# Changes to a helical minibinder against a Chloroflexota response regulator

Target, a response regulator transcription factor: MTHLRIMLVDDHEVVRLGLKSLLERHAGFEVVAEAAAAVEAVQKADEYRPDIILMDIRLAGGNGIEATEAITTRLPDTKIVMLTSYAEDELLFSAIRAGAVGYVLKQIGSTELIRAIEAASKGEATLDPSLTQRVFNEVRRSIQNEEKAAFTDLTPQEMQVLALIAEGKTNREIAEALFLSEGTVRNYVSSVLSKLGVSNRAEAAAYAVQHHLKDYL

Starting binder: SREEDEARAERFARYASTILQLFRHPIRRAREEGGDASEYERQARELREAFPRIERRLEEEVRRQ

Here is the predicted structure of the unmutated complex.
């Protein structure tokens, strides 16, 4: 039976007392620390180095998500499960970005809470299935934005020039396709290389393929 | 700086791992309840294919420092 050292973070003492009572009836769990605020949570996590933190997503005088980010950065072996009174999309996504591995309602039954803690200890993430589509949509949007950043400094014409470079076109072929002189194309190619931070045409082509330029035209 | 870029890459790697693990639960639950897990599986596959591209770009940024 695995022994888990658990820290509770919630600004309501009655919530912490209830959670402590519930968890300590489980032979494998020990509540080793408690905190009422974000700064205190970070300090005690560093001091006690718990296996699991049950973190209230909303803390008075602080932000549980900021505490989560600080703790996961400093203590990567500590697993953080967020507690919430209801599903809030903005806080859910921020908690995941900060490194939380679970997202559990405060009103969850004792059996479900124990299972969520045990899953987190094994590196398994826990998310209510009703939130899965929201997570997918937000993550997909974030990936698309991050991939678009690969080409942020390019003008629309420079994007077209890069696309033709990726197709293996010569400057003459690019000039014909875009109704430009070869001299003008050479200037666009130079500008694209400079803006992408690559040294030559082959590297620009590789960059465009690697970052899926076609998806953004 | 290089240190800031390395920290960002490491945070993204943990984020990507966590997101993919979050899909395991809905897939398992759908299968156990006799439901259809195919849409969750498709979504997880899409993210699994996309994350390495972002990770590689972030690593390139570290190398350029």
């Amino acid at each position: 039976m695995t022994h888990l050292r658990i820290m509770l973070v919630d600004d309501h003492e009655v919530v912490r007392l209830g959670l402590k009572s519930l968890l300590e009836r489980h032979a494998g769990f020990e509540v080793v620390a408690e905190a009422a605020a974000a700064v205190e949570a970070v300090q005690k996590a560093d001091e006690y180095r718990p296996d699991i933190i049950l973190m209230d997503i909303r803390l008075a005088g602080g932000n549980g998500i900021e505490a989560t980010e600080a703790i996961t950065t400093r203590l990567p072996d500590t697993k953080i499960v967020m507690l919430t009174s209801y599903a809030e999309d903005e806080l859910l996504f921020s908690a995941i970005r900060a490194g939380a591995v679970g997202y559990v309602l405060k009103q969850i039954g004792s059996t479900e809470l124990i299972r969520a803690i045990e899953a987190a200890s094994k590196g398994e993430a826990t998310l209510d299935p009703s939130l899965t589509q929201r997570v997918f949509n937000e993550v997909r949007r974030s990936i698309q934005n991050e991939e678009k950043a690969a080409f942020t400094d390019l003008t629309p014409q420079e994007m077209q020039v890069l696309a033709l470079i990726a197709e293996g076109k010569t400057n003459r072929e690019i000039a014909e396709a875009l109704f430009l002189s070869e001299g003008t194309v050479r200037n666009y190619v130079s500008s694209v290389l400079s803006k992408l931070g690559v040294s030559n045409r082959a590297e620009a082509a590789a960059y465009a393929v690697q970052h899926h330029l076609k998806d953004y035209l | 700086s290089r240190e800031e870029d390395e920290a960002r890459a490491e945070r993204f790697a943990r984020y990507a791992s966590t997101i993919l693990q979050l899909f395991r639960h809905p897939i398992r639950r759908a299968r156990e309840e006799g439901g259809d897990a195919s849409e969750y599986e498709r979504q997880a596959r899409e993210l699994r294919e996309a994350f390495p591209r972002i990770e590689r770009r972030l690593e390139e940024e570290v190398r350029r420092q």

The binder had 65 residues, and every residue numbered higher here belongs to the target. Its first helix lay against target I96, A125, L127 and P129. Its second followed a hydrophobic stripe of target F136, V139 and I143, bordered by the charged R140, E146 and E147. All structures and binding outcomes were computed, with no measurements behind them.

## Variant 1

Relative to the starting design, L47->H/F51->A made a poorer predicted binder. L47 and F51 had together covered target F136, V139 and I143, and the variant could not be placed reliably. A polar ring and a methyl group probably covered this stripe less well.

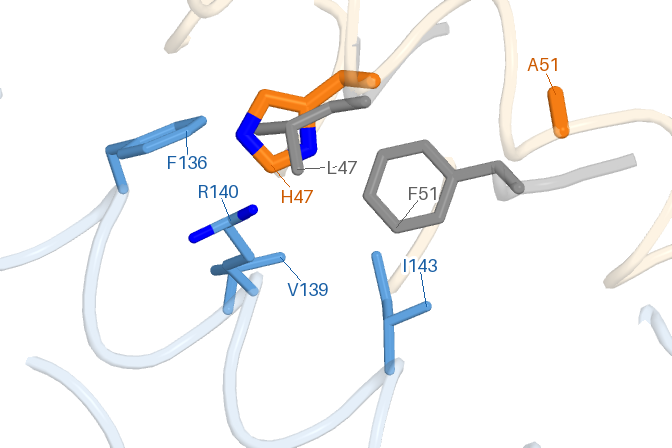
L47->H/F51->A overlaid on the earlier pose, with old side chains gray, new ones orange, and target F136, V139, R140 and I143 blue. These views use one predicted model apiece and draw its polar contacts as dashes; some don't hold up in repeat predictions, and the text doesn't count them.

## Variant 2

With R28->A/R53->N, predicted affinity decreased relative to the start, and no clear binding mode emerged. R28 had only grazed target E124, whereas R53 had formed a salt bridge with E147 and a hydrogen bond to H212, making its loss the likelier cause.

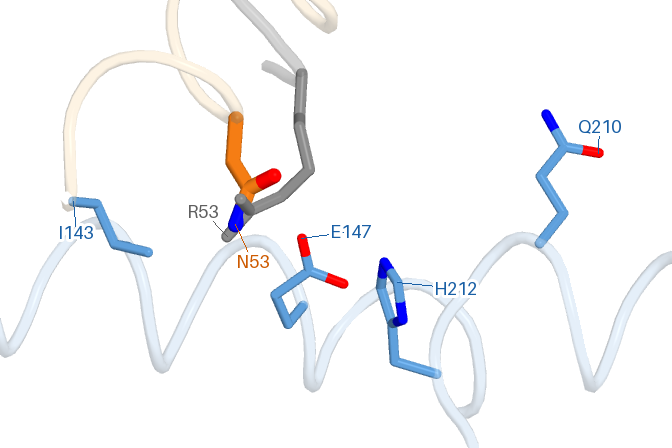
R53->N beside target E147, Q210 and H212.

## Variant 3

The outcome of I19->F/R57->K was a predicted loss of binding, with an uncertain pose. I19 had rested on target I96 and V139, where a ring may have been too bulky. R57 had engaged both the carboxylate and backbone of target E146, which lysine might not manage.

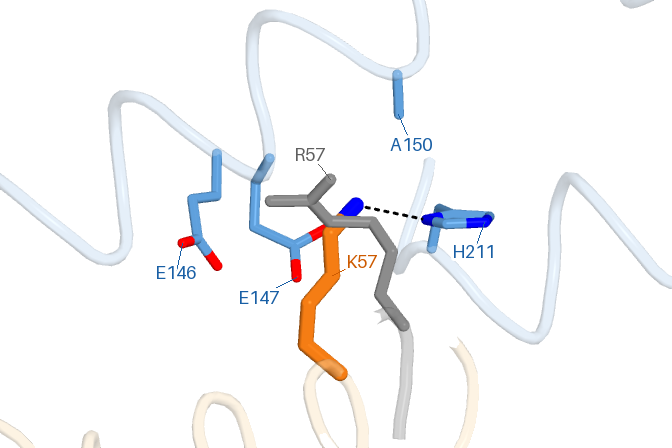
R57->K near target E146, A150 and H211.

## Variant 4

The L22->F/H25->W variant was predicted to bind more strongly than the start and became the best design so far. F22 kept leucine's contacts with target I96, A125 and L127 and added T126. W25 traded a hydrogen bond to the L127 backbone for packing against A116, T126 and L127, while binder Q21 gained a hydrogen bond to the A125 backbone. Larger rings plausibly covered this target loop more fully.

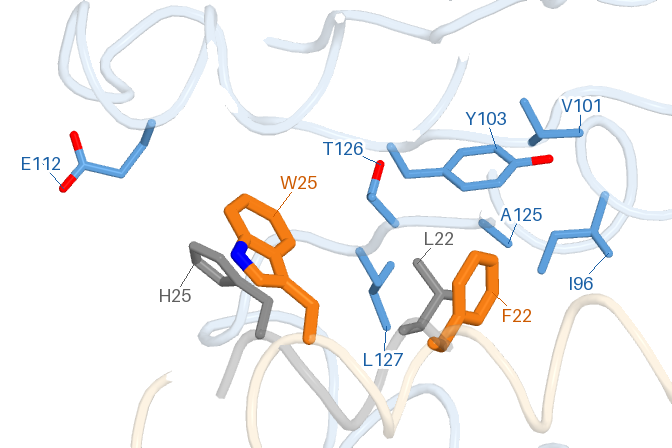
L22->F/H25->W with target I96, A125, T126 and L127.

## Variant 5

For predicted binding, E46->R/R53->K was strongly detrimental, leaving no dependable pose. E46 had lain against target F136, and arginine there may have been repelled by nearby R140. Lysine may also have failed to reproduce R53's bonds to target E147 and the Q210 backbone.

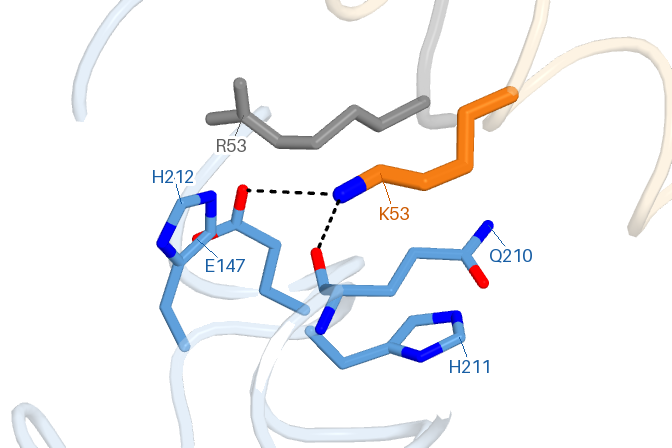
R53->K beside target E147, Q210 and H212.

## Variant 6

Q43->R/E46->K/R63->M amounted to a large predicted setback, with the binder's placement unresolved. Q43 had hydrogen-bonded to target Q133 and, like E46, touched F136, while R63 had no stable partner. Added positive charge near target R140 was again a plausible cause.

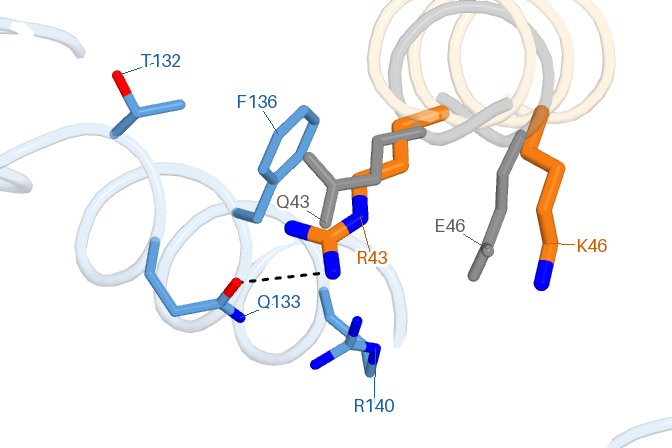
Q43->R/E46->K with target Q133, F136 and R140.

## Variant 7

Relative to the best design so far, Y15->F/P26->L made a better predicted binder, and both changes were kept. F15 retained target I96 and R97 and added the nonpolar F93 and V139. Where proline had only brushed target T132, L26 packed against L127, P129 and T132, and removing proline may also have steadied the helix.

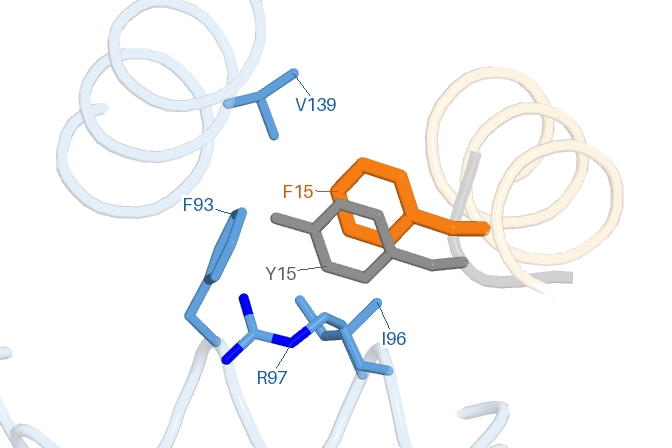
Y15->F among target F93, I96, R97 and V139.

## Variant 8

With F22->Y/F51->I/I54->L, predicted affinity fell far below that of variant 7, and no convincing complex formed. Tyrosine may have buried a hydroxyl where F22 had met target I96 and L127. The other changes reshaped side chains that had shared target I143, so the cause remained open.

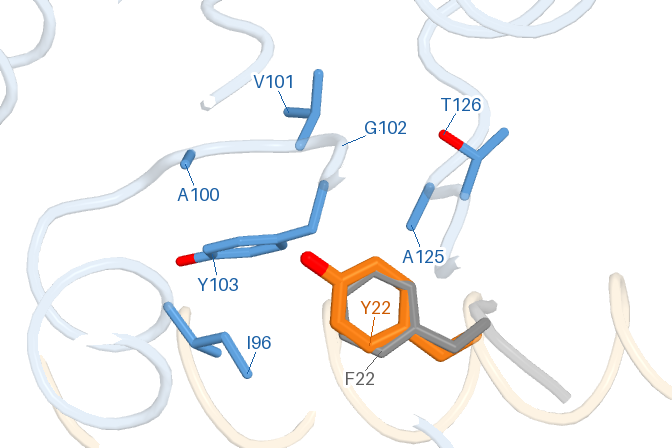
F22->Y near target I96, Y103, A125 and T126.

## Variant 9

The outcome of F12->Y/R42->A was a predicted gain in binding, and the pair was carried forward. Neither original residue had made a lasting contact. Y12 only grazed target I143, A42 stayed clear, and binder F15 lost V139, so the contacts did not explain the gain.

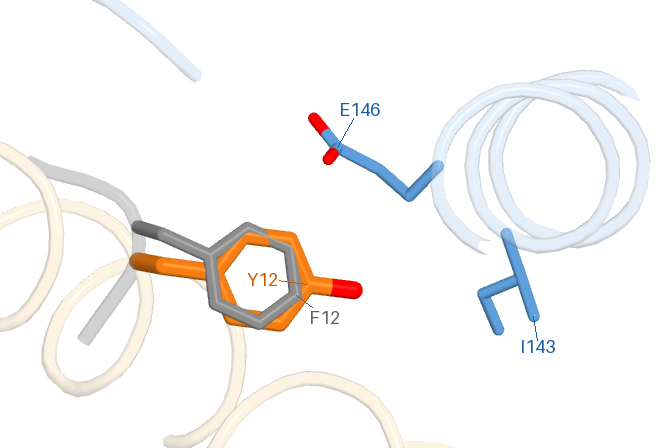
F12->Y beside target I143 and E146.

## Variant 10

The W25->Y/I54->N variant was predicted to bind much more weakly than the best design so far. W25 had spanned target R115, A119 and T126, but the smaller tyrosine reached only T126. Polar N54 merely skimmed target I143, E146 and E147, where isoleucine had packed. Reduced packing on both helices probably contributed.

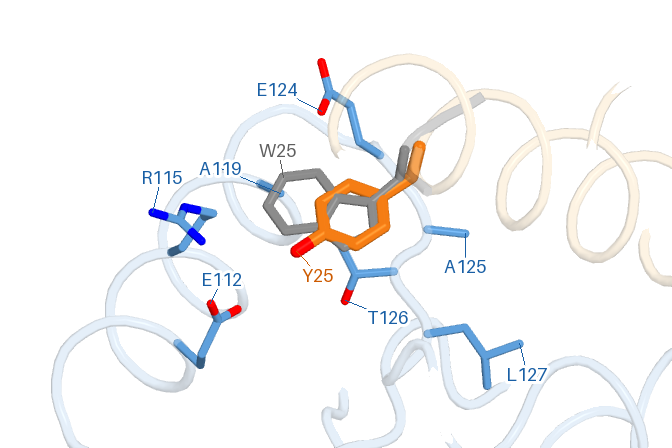
W25->Y with target R115, A119 and T126.

## Variant 11

As far as modelled binding went, Q21->F/F23->W was highly detrimental, and the pose became unreliable. Phenylalanine's side chain could not replace Q21's hydrogen bond to the target A125 backbone. Tryptophan may have crowded the space F23 had filled against target T132 and F136.

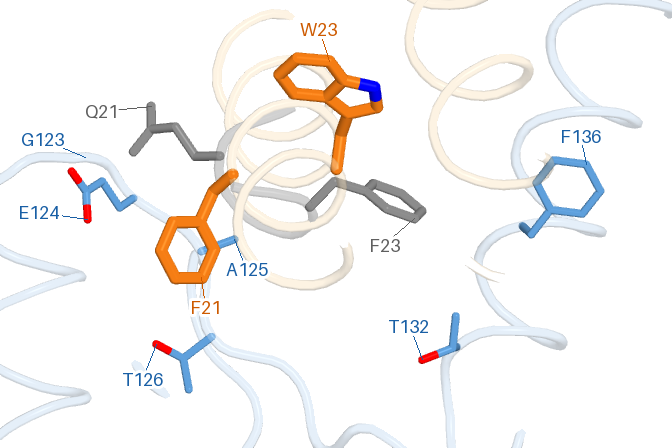
Q21->F/F23->W near target A125, T132 and F136.

## Variant 12

I19->V/E33->Q/I54->V was a predicted improvement, and all three changes stayed. V19 kept target V139 but released I96, while binder F15 regained V139. V54 held target I143 and E146 but lost E147. Q33 gave up both a salt bridge to target R115 and a like-charge approach to E112. Less crowding or less repulsion may have helped.

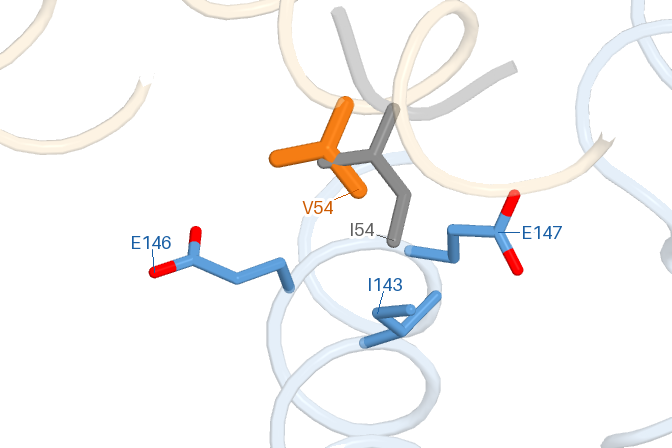
I54->V beside target I143, E146 and E147.

## Variant 13

Relative to the best design so far, R53->N/R56->Q made a far poorer predicted binder, with no settled pose. R56 had scarcely reached target Q210, but R53 had bonded to E147 and H212. As in variant 2, short, neutral asparagine seemed a poor substitute there.

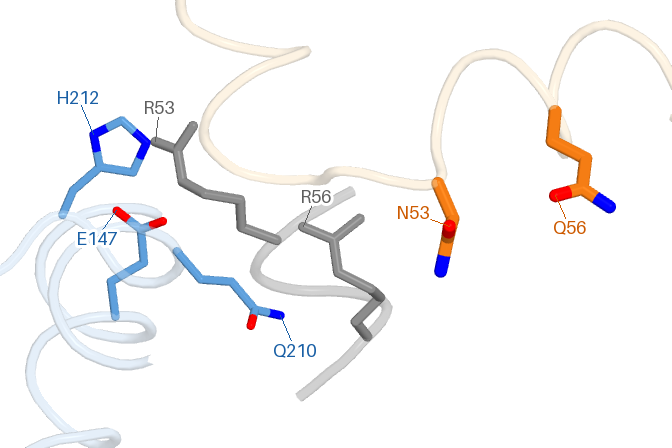
R53->N/R56->Q overlaid on the earlier pose, with target E147, Q210 and H212.

## Variant 14

With L26->F/E46->D, computed affinity dropped sharply relative to variant 12, and the binder could not be positioned with confidence. A rigid ring may have fitted poorly where L26 had met target L127, P129 and T132. Aspartate kept E46's charge but perhaps lacked the reach to touch target F136 and pair with R140.

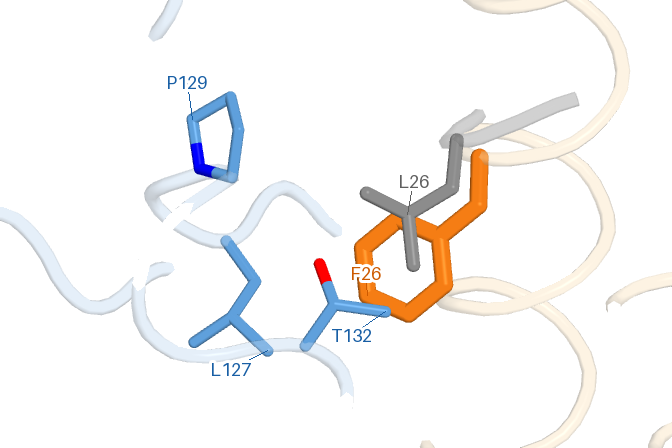
L26->F near target L127, P129 and T132.

## Variant 15

The outcome of L47->M/R53->P was a large predicted loss of binding. M47 kept target F136 and V139 and added I143. P53 lost the bonds to target E147 and H212 and may have distorted the helix, making it the stronger suspect. Binder F15, F23 and R29 also lost contacts.

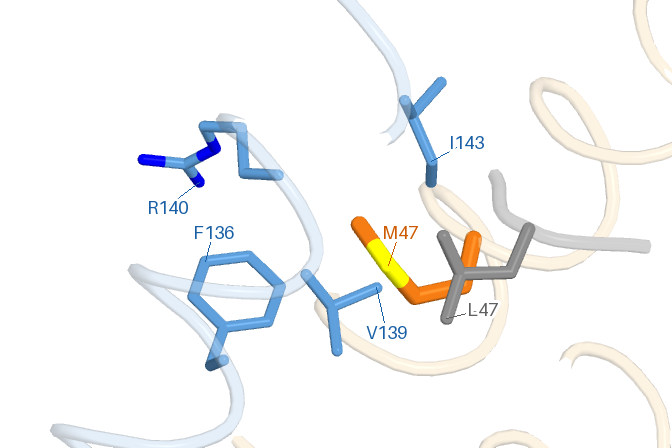
L47->M with target F136, V139 and I143.

## Variant 16

The E39->Q/A44->G/E60->A variant was expected to bind more strongly than the best design so far and replaced it. Position 39 still only brushed target Q133, G44 had no partner, and A60 lightly touched S194. Elsewhere, binder R56 gained a hydrogen bond to the target G197 backbone, and R57 a salt bridge with D153. The benefit seemed indirect, perhaps because removing E60 freed these arginines.

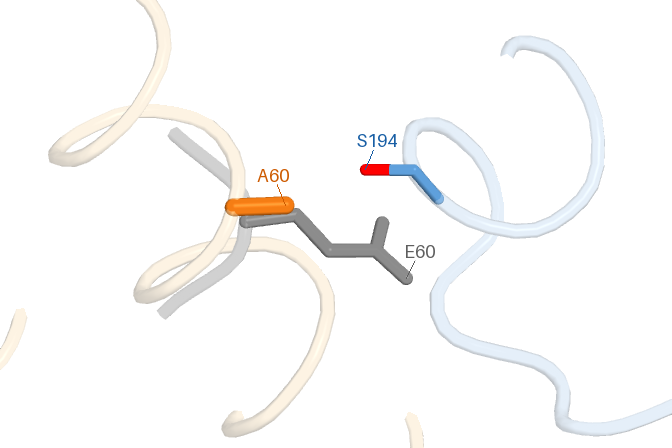
E60->A beside target S194.

## Variant 17

For predicted binding, V19->I/L26->H/Y40->T was strongly detrimental. I19 regained target I96, but binder F15 lost V139. H26 hydrogen-bonded to target T132 but left L127, and the short T40 no longer reached T132. The new hydrogen bond apparently did not repay the lost packing.

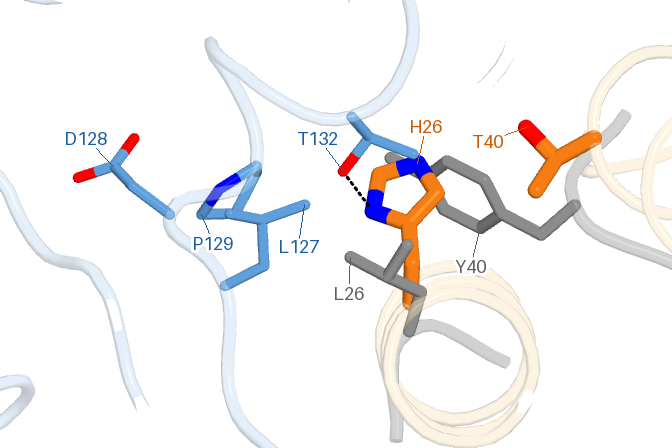
L26->H/Y40->T near target L127, P129 and T132.

## Variant 18

Q33->R/Y40->K was a large predicted setback that left the pose in doubt. Q33 had hardly touched target E112, while Y40 had rested on T132. Losing that ring, as in variant 17, may have mattered, although neither variant isolated it.

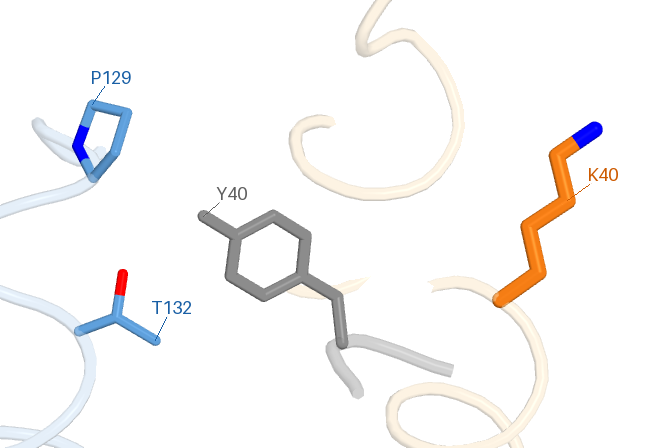
Y40->K overlaid on the earlier pose, with target P129 and T132.

## The final design

Variant 16 was the best overall, with a confidently modelled interface and far better predicted binding than the start. It carried F12->Y/Y15->F/I19->V/L22->F/H25->W/P26->L/E33->Q/E39->Q/R42->A/A44->G/I54->V/E60->A.

Final binder: SREEDEARAERYARFASTVLQFFRWLIRRAREQGGDASQYEAQGRELREAFPRVERRLEAEVRRQ

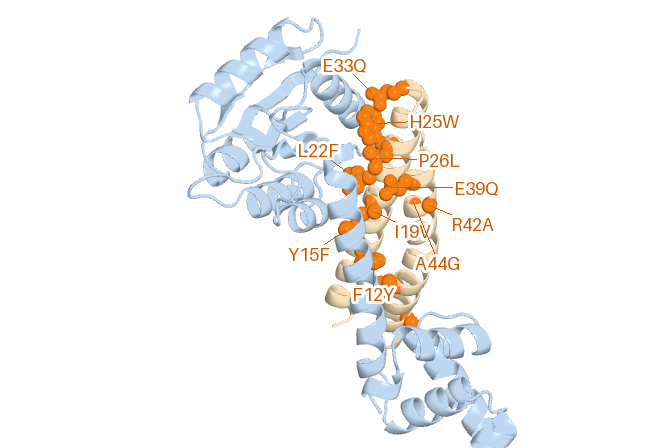
The final complex, with the target pale blue, the binder pale orange and side chains that differ from the start as orange spheres.

## What this target wants from a binder

Changes always came in groups, so preferences at single positions are inferences. On the binder's first helix, the predictions favored hydrophobic coverage: F15 against target F93 and I96, F22 and W25 over the A125 to L127 loop, and L26 against P129 and T132. They also favored a small V19, F23 against target F136, and Q21 hydrogen-bonded to the loop backbone.

On the second helix, they favored Y40 on target T132 and nonpolar L47, F51 and V54 along the helix from F136 to E146. Long, complementary charged side chains lined this patch, with binder E46 facing R140, R53 facing E147, and R57 facing E146 and D153.

The predictions argued against positive charge at binder 43 or 46, polar residues at 26, 47 or 54, extra bulk at 19, 23 or 26, and replacing R53. Even conservative changes such as F22->Y, W25->Y and E46->D appeared only in variants predicted to bind much more weakly.